Side-chain changes in a nanobody against ribosomal protein bS20

Target, small ribosomal subunit protein bS20 from Erysipelotrichaceae: MAIIASNAKRTKTNRKSEAANKSQRSSLKTSLRSFNSAIESGDKEKAEILFNQSNSLLDKSITSNIHHKNYVARKKSDLSLKLNSLK

Starting nanobody: QVQLVESGGGLVQAGGSLRLSCGASGTISSFNEMGWYRQASGKQRELVASIRSSGRAAYADSVKGRFTISRDNAKNTVYLQMNSLKPEDTAVYYCKAENETERYDYEYWGQGTQVTVSS

Here is the predicted structure of the unmutated complex.
Amino acid sequence: MAIIASNAKRTKTNRKSEAANKSQRSSLKTSLRSFNSAIESGDKEKAEILFNQSNSLLDKSITSNIHHKNYVARKKSDLSLKLNSLK
Amino acid sequence: QVQLVESGGGLVQAGGSLRLSCGASGTISSFNEMGWYRQASGKQRELVASIRSSGRAAYADSVKGRFTISRDNAKNTVYLQMNSLKPEDTAVYYCKAENETERYDYEYWGQGTQVTVSS
Repeated sequence: MAIIASNAKRTKTNRKSEAANKSQRSSLKTSLRSFNSAIESGDKEKAEILFNQSNSLLDKSITSNIHHKNYVARKKSDLSLKLNSLK
Repeated sequence: QVQLVESGGGLVQAGGSLRLSCGASGTISSFNEMGWYRQASGKQRELVASIRSSGRAAYADSVKGRFTISRDNAKNTVYLQMNSLKPEDTAVYYCKAENETERYDYEYWGQGTQVTVSS
């Protein structure tokens, strides 16, 4: 019944990942909110800074198993489209 | 549970118009962002237009000047007016709504509605 030891290890990893993921999700969420606020106010310089910050946090979310690569690719494309709309 | 229901798709001749609607059912009172995505056969899903609760909209370059997104915050409904349709606009159109909460990002998706533009 080696399956039981394997499941216990995955369960522990999931709990630690959940705690770390909540912190990383909060940071990513804050960055995306700030980006959207800069877009809404028309502040192109701030939006560009937050665009780069948000892309970095999105990339980190893949390696931390917070988001799938497809979600990240879509969000990055969305950020680019929104930033471009300021021009 | 929140469900998004699209309507207004169909077959239309090039140069024609369609208006898509997407209504939300359930208990959530408002969304921070609503939008329309599309997926043509063999292609990745792409953002067509999005609109914030403030009314600020963003559009893909390929649809600017032809498509208009709007929303009715009281009804949690988003619309896409599509004018001057081209065969390249043929795709399944998906409604998306997003609620930015302290704990989770909730993305809600509709089932999609087919838009076919014949030449």

The site lies on the target's helices and is largely basic (K29, R33, R74, K75, K82), with acidic E40 and D78 and nonpolar I39 and L81. The nanobody meets it with its framework and all three CDR loops. Numbering is sequential along each chain, with no antibody scheme, and residues belong to the nanobody unless labelled as the target's.

All structures and binding outcomes here are computed predictions, not measurements. Each candidate is made from and compared with the template, the best design so far.

Candidate 1. Y104D scores level with the template and is not kept. In CDR3, Y104 makes a backbone hydrogen bond to target K29, whereas D104 only grazes that lysine. The added negative charge finds no salt bridge.

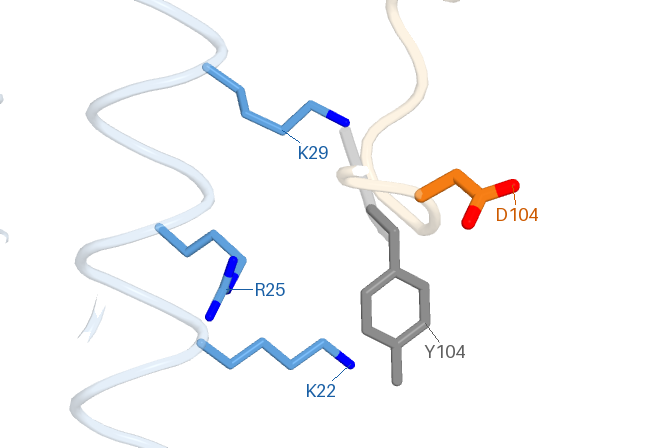
Y104D near target K22, R25 and K29, with the old side chain gray, the new one orange and target residues blue. Throughout, dashed lines are the polar contacts of just the one model drawn; the text goes by what most predictions agree on, which may be fewer bonds.

Candidate 2. R52H/T101W/E107Y is inferior by the score. In the template, CDR2's R52 packs on target N36 and E40 and pairs with the latter's charge. In CDR3, the T101 backbone bonds to target K29 and R33, and E107 pairs with target R74. The candidate has no reliable pose, so the loss of two salt-bridging side chains is only a possible cause.

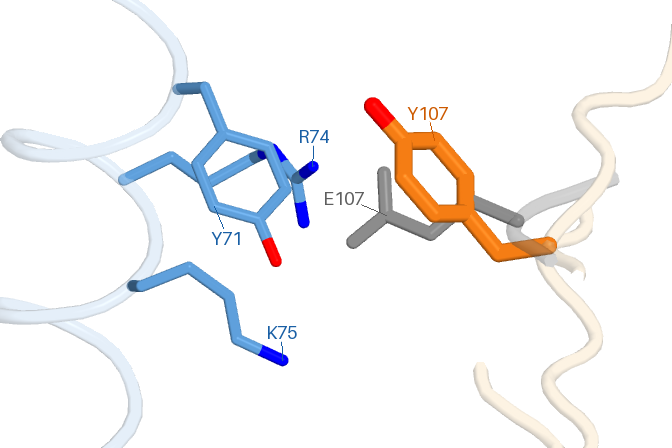
E107Y near target Y71, R74 and K75, with the candidate laid onto the template's pose.

Candidate 3. R56K scores above the template and replaces it. R56, in CDR2, packs on target I39 and E40 and hydrogen-bonds to their backbone. Lysine keeps the charge but only brushes those residues and target L86. These lighter contacts do not explain the gain.

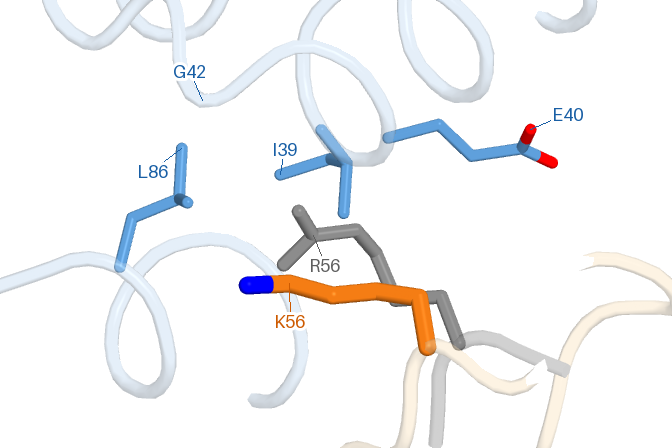
R56K beside target I39, E40 and L86.

Candidate 4. R52E/E100D scores far below the template. The first change puts an acid where arginine paired with target E40, probably turning attraction into repulsion. The second shortens a CDR3 residue that hydrogen-bonds to target R33 and N36. No dependable pose emerges, and the two effects cannot be separated.

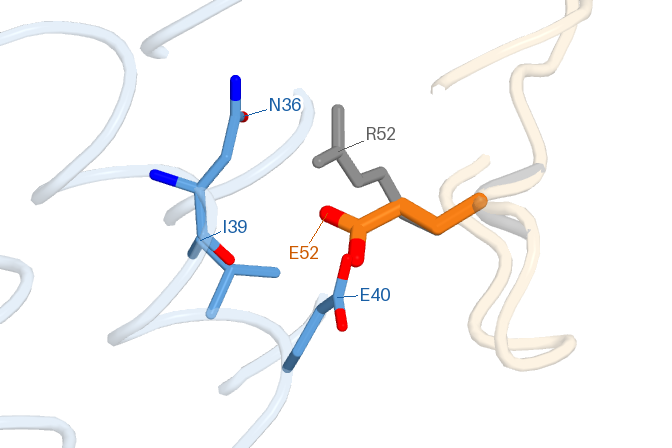
R52E near target N36, I39 and E40, with the candidate laid onto the template's pose.

Candidate 5. K56T/A57Y is about even by the score, and the template stands. T56 packs on target E40, which K56 only skims. Y57 has no steady contact, whereas A57 lightly touches target S85. A positive charge at position 56 appears dispensable here.

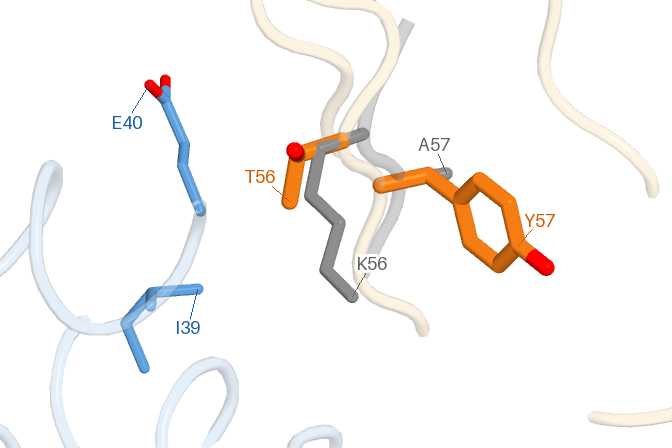
K56T/A57Y near target I39 and E40, with the template laid onto the new pose.

Candidate 6. E100Q/E102I scores below the template. E100 bonds to target N36 and, through the backbone, to target R33, but Q100 scarcely reaches either. Position 102 stays marginal to target K29 and R33. The lost bonds may matter, as may removing two acids near basic residues.

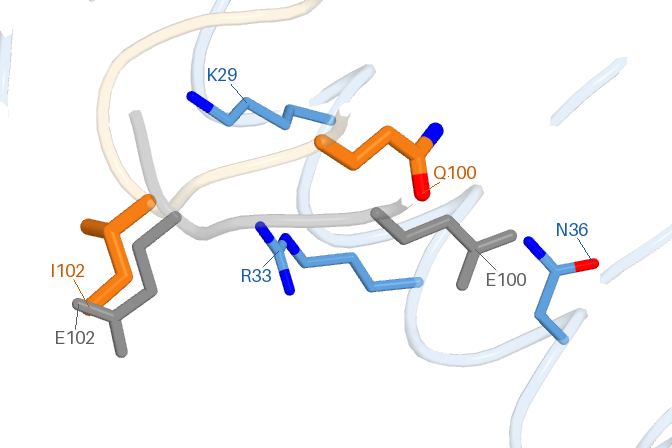
E100Q/E102I near target K29, R33 and N36.

Candidate 7. R52N/S54G/E102T is far inferior by the score. Asparagine lacks the reach and charge that R52 uses against target E40, while S54 and E102 have only faint contacts to lose. Position 52 is thus a plausible cause, but the pose is uncertain and no change is isolated.

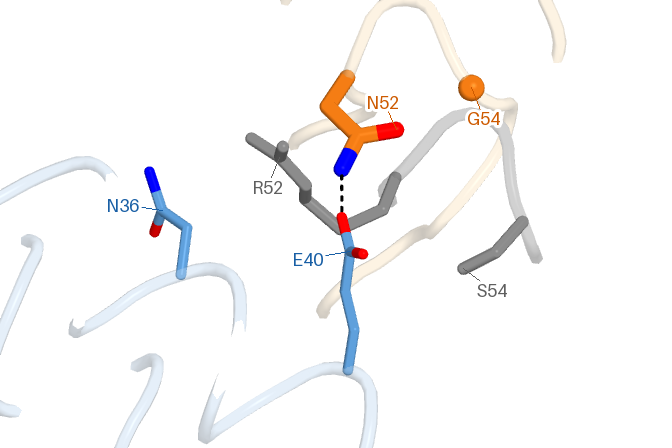
R52N/S54G near target N36 and E40.

Candidate 8. S54L/Y59E/K96P falls far below the template's score and yields no trustworthy pose. In the template, S54 grazes target E40, the Y59 backbone bonds to target S85, and K96 sits near the like charges of target R74 and K75. Proline removes that charge but may distort the base of CDR3; either CDR2 change could also be responsible.

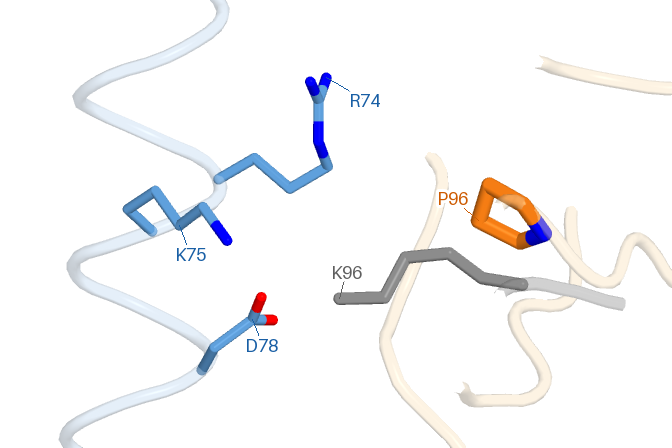
K96P near target R74, K75 and D78.

Candidate 9. A58L is inferior by the score. Both alanine and leucine pack on target K82, so the larger side chain gains no new partner. This CDR2 position may have little spare room.

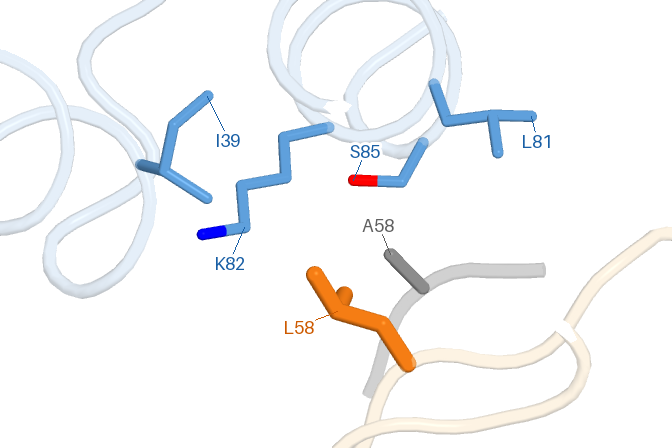
A58L among target I39, L81, K82 and S85.

Candidate 10. R52F/E100Y is superior by the score and becomes the template. F52 gives up the salt bridge with target E40 but packs on target N36, I39 and E40, and no longer holds a positive charge near target K82. Y100 keeps the hydrogen bond to target N36 and packs on target R33, while S54 now rests against target E40. Broader aromatic packing probably outweighs the lost ion pair, though the two changes share the credit.

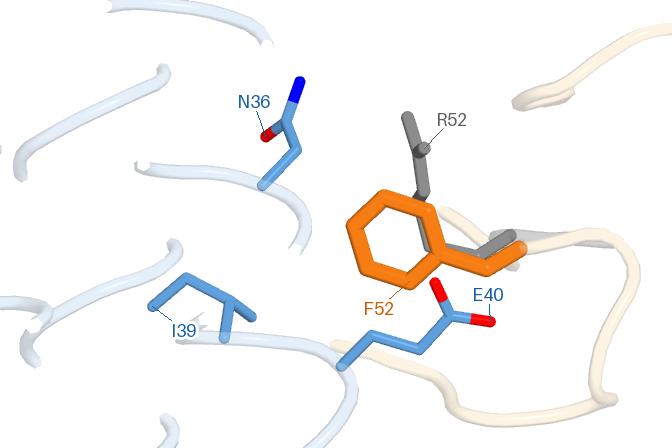
R52F against target N36, I39 and E40.

Candidate 11. S54E/K56W scores far below the template. S54 hydrogen-bonds to target E40, whereas E54 sets a like charge beside it. W56 adds packing on target I39, but F52 loses its own contact there. Repulsion and displacement of the phenylalanine may both contribute.

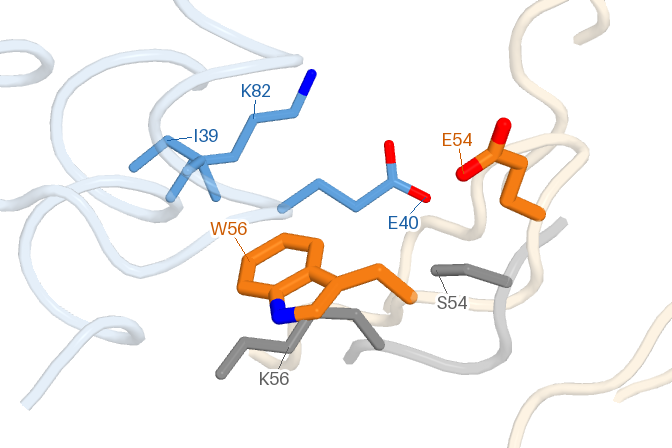
S54E/K56W near target I39, E40 and K82.

Candidate 12. N99Q/E102R/Y104D scores above the template, and all three changes carry forward. Neither Q99 nor R102 has a steady contact in this model. D104 replaces a tyrosine that is by now disengaged, gaining a salt bridge with target K29 and a backbone bond to target R33. These could explain the gain, but Y104D alone made no difference in candidate 1, so any benefit seems to depend on its surroundings.

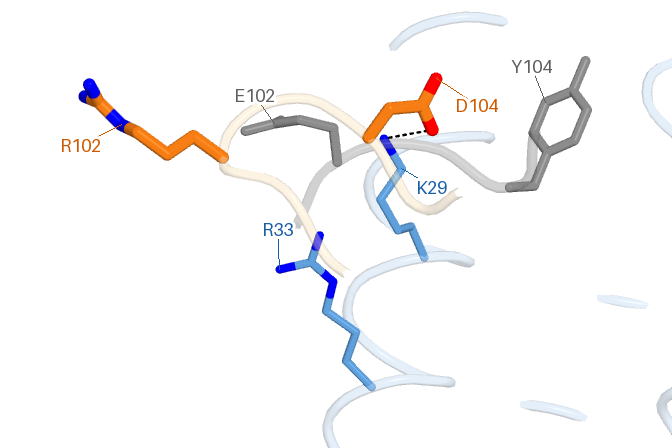
E102R/Y104D near target K29 and R33, with the template laid onto the new pose.

Candidate 13. With K96W, the design is superior by the score and becomes the template. Tryptophan barely reaches target R74, but it removes a positive charge near target R74 and K75. Framework Y37 gains a hydrogen bond to target R74, while D104 loses its bond to target R33. Relief of repulsion is a likely reason, although the proline in candidate 8 suggests that removing the charge is not always enough.

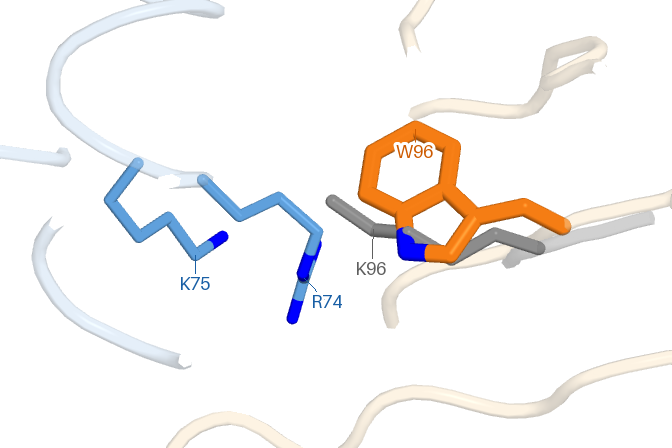
K96W beside target R74 and K75.

Candidate 14. F52H scores far below the template. Histidine hydrogen-bonds to target E40 but loses phenylalanine's packing on target N36 and I39, and framework A60 leaves target L81. This single change suggests that nonpolar coverage matters more here than a polar bond, consistent with the poor showing of the earlier candidates carrying H, E or N at this position.

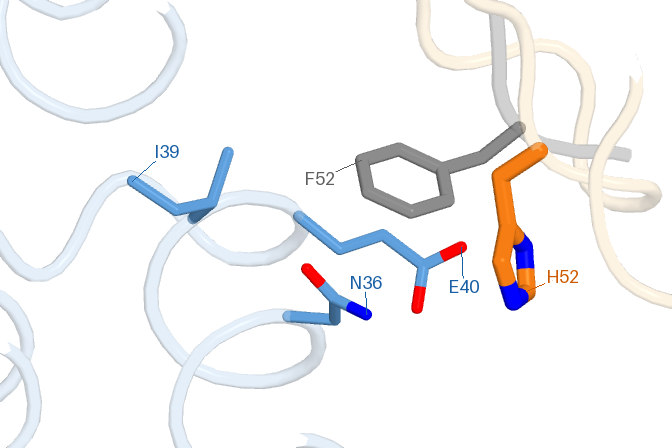
F52H beside target N36, I39 and E40.

Candidate 15. Y100H leaves the score essentially unchanged and is not adopted. Histidine still packs on target R33 but loses the hydrogen bond to target N36. With a ring in place, that bond appears expendable.

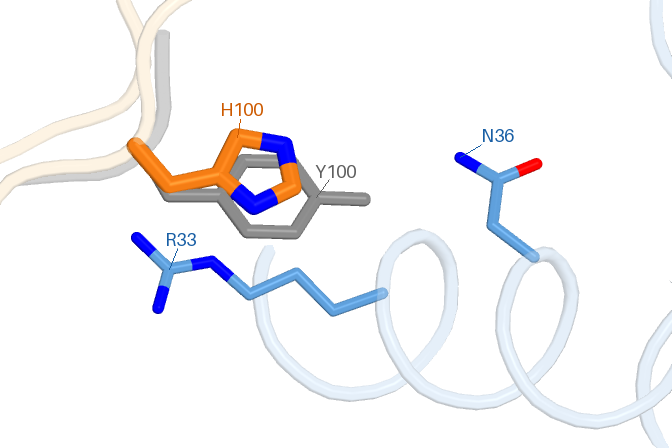
Y100H near target R33 and N36.

Candidate 16. T101S scores on a par with the template, which is retained. Both residues bond to target R33 through the backbone, so threonine's methyl group seems to add little.

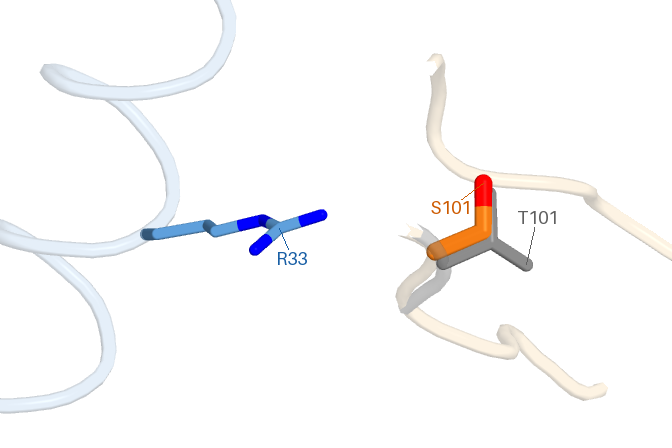
T101S beside target R33.

Candidate 17. By the score, E33D/D104G/D105G is far inferior. In CDR1, D33 preserves the salt bridge with target K82. D104 has only light contacts in this template, but D105 packs on target K29 and pairs with target R33, and glycine does neither. K56 gains packing on target I39, while Y59 and A60 lose their contacts with target S85 and L81, respectively. The missing salt bridge and a more flexible CDR3 are plausible causes.

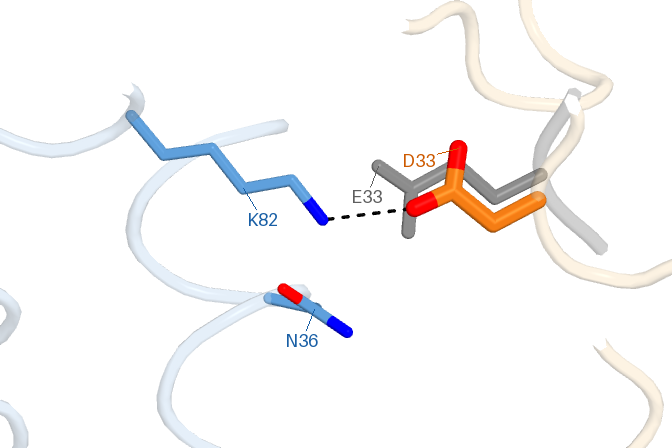
E33D near target N36 and K82.

The best design overall is candidate 13, which carries R52F/R56K/K96W/N99Q/E100Y/E102R/Y104D. It scores far above the starting nanobody and has a confidently predicted interface.

Final nanobody: QVQLVESGGGLVQAGGSLRLSCGASGTISSFNEMGWYRQASGKQRELVASIFSSGKAAYADSVKGRFTISRDNAKNTVYLQMNSLKPEDTAVYYCWAEQYTRRDDYEYWGQGTQVTVSS

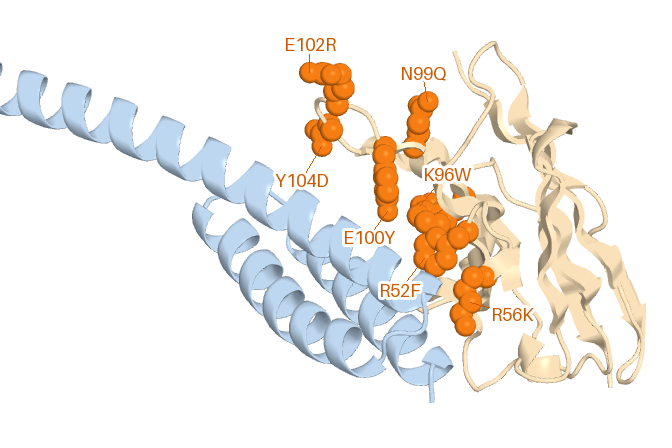
The final complex, with the target pale blue, the nanobody pale orange and side chains that differ from the start as orange spheres.

For this target, the predictions favor a nonpolar aromatic ring at position 52, covering target N36, I39 and E40. They also favor small neighbors, with serine at 54 bonding to target E40 and alanine at 58 against target K82. Lysine or threonine is acceptable at 56, and tyrosine or histidine at 100 against target R33. Near target R74 and K75, tryptophan at 96 is preferred to lysine.

The favored design keeps acids opposite the target's basic residues: E33 at target K82, D105 at target R33, E98 at target K75, and E107 at target R74 and K75. None of these is tested alone. The backbone of positions 101 to 103 holds target K29 and R33, and the unaltered framework residues Y37, L47 and W109 cover target R74, D78 and L81.

The predictions argue against small polar residues at 52 and extra bulk at 58. Less certainly, since these changes come in combinations, they disfavor acids facing target E40, proline at 96, and glycines at 104 and 105.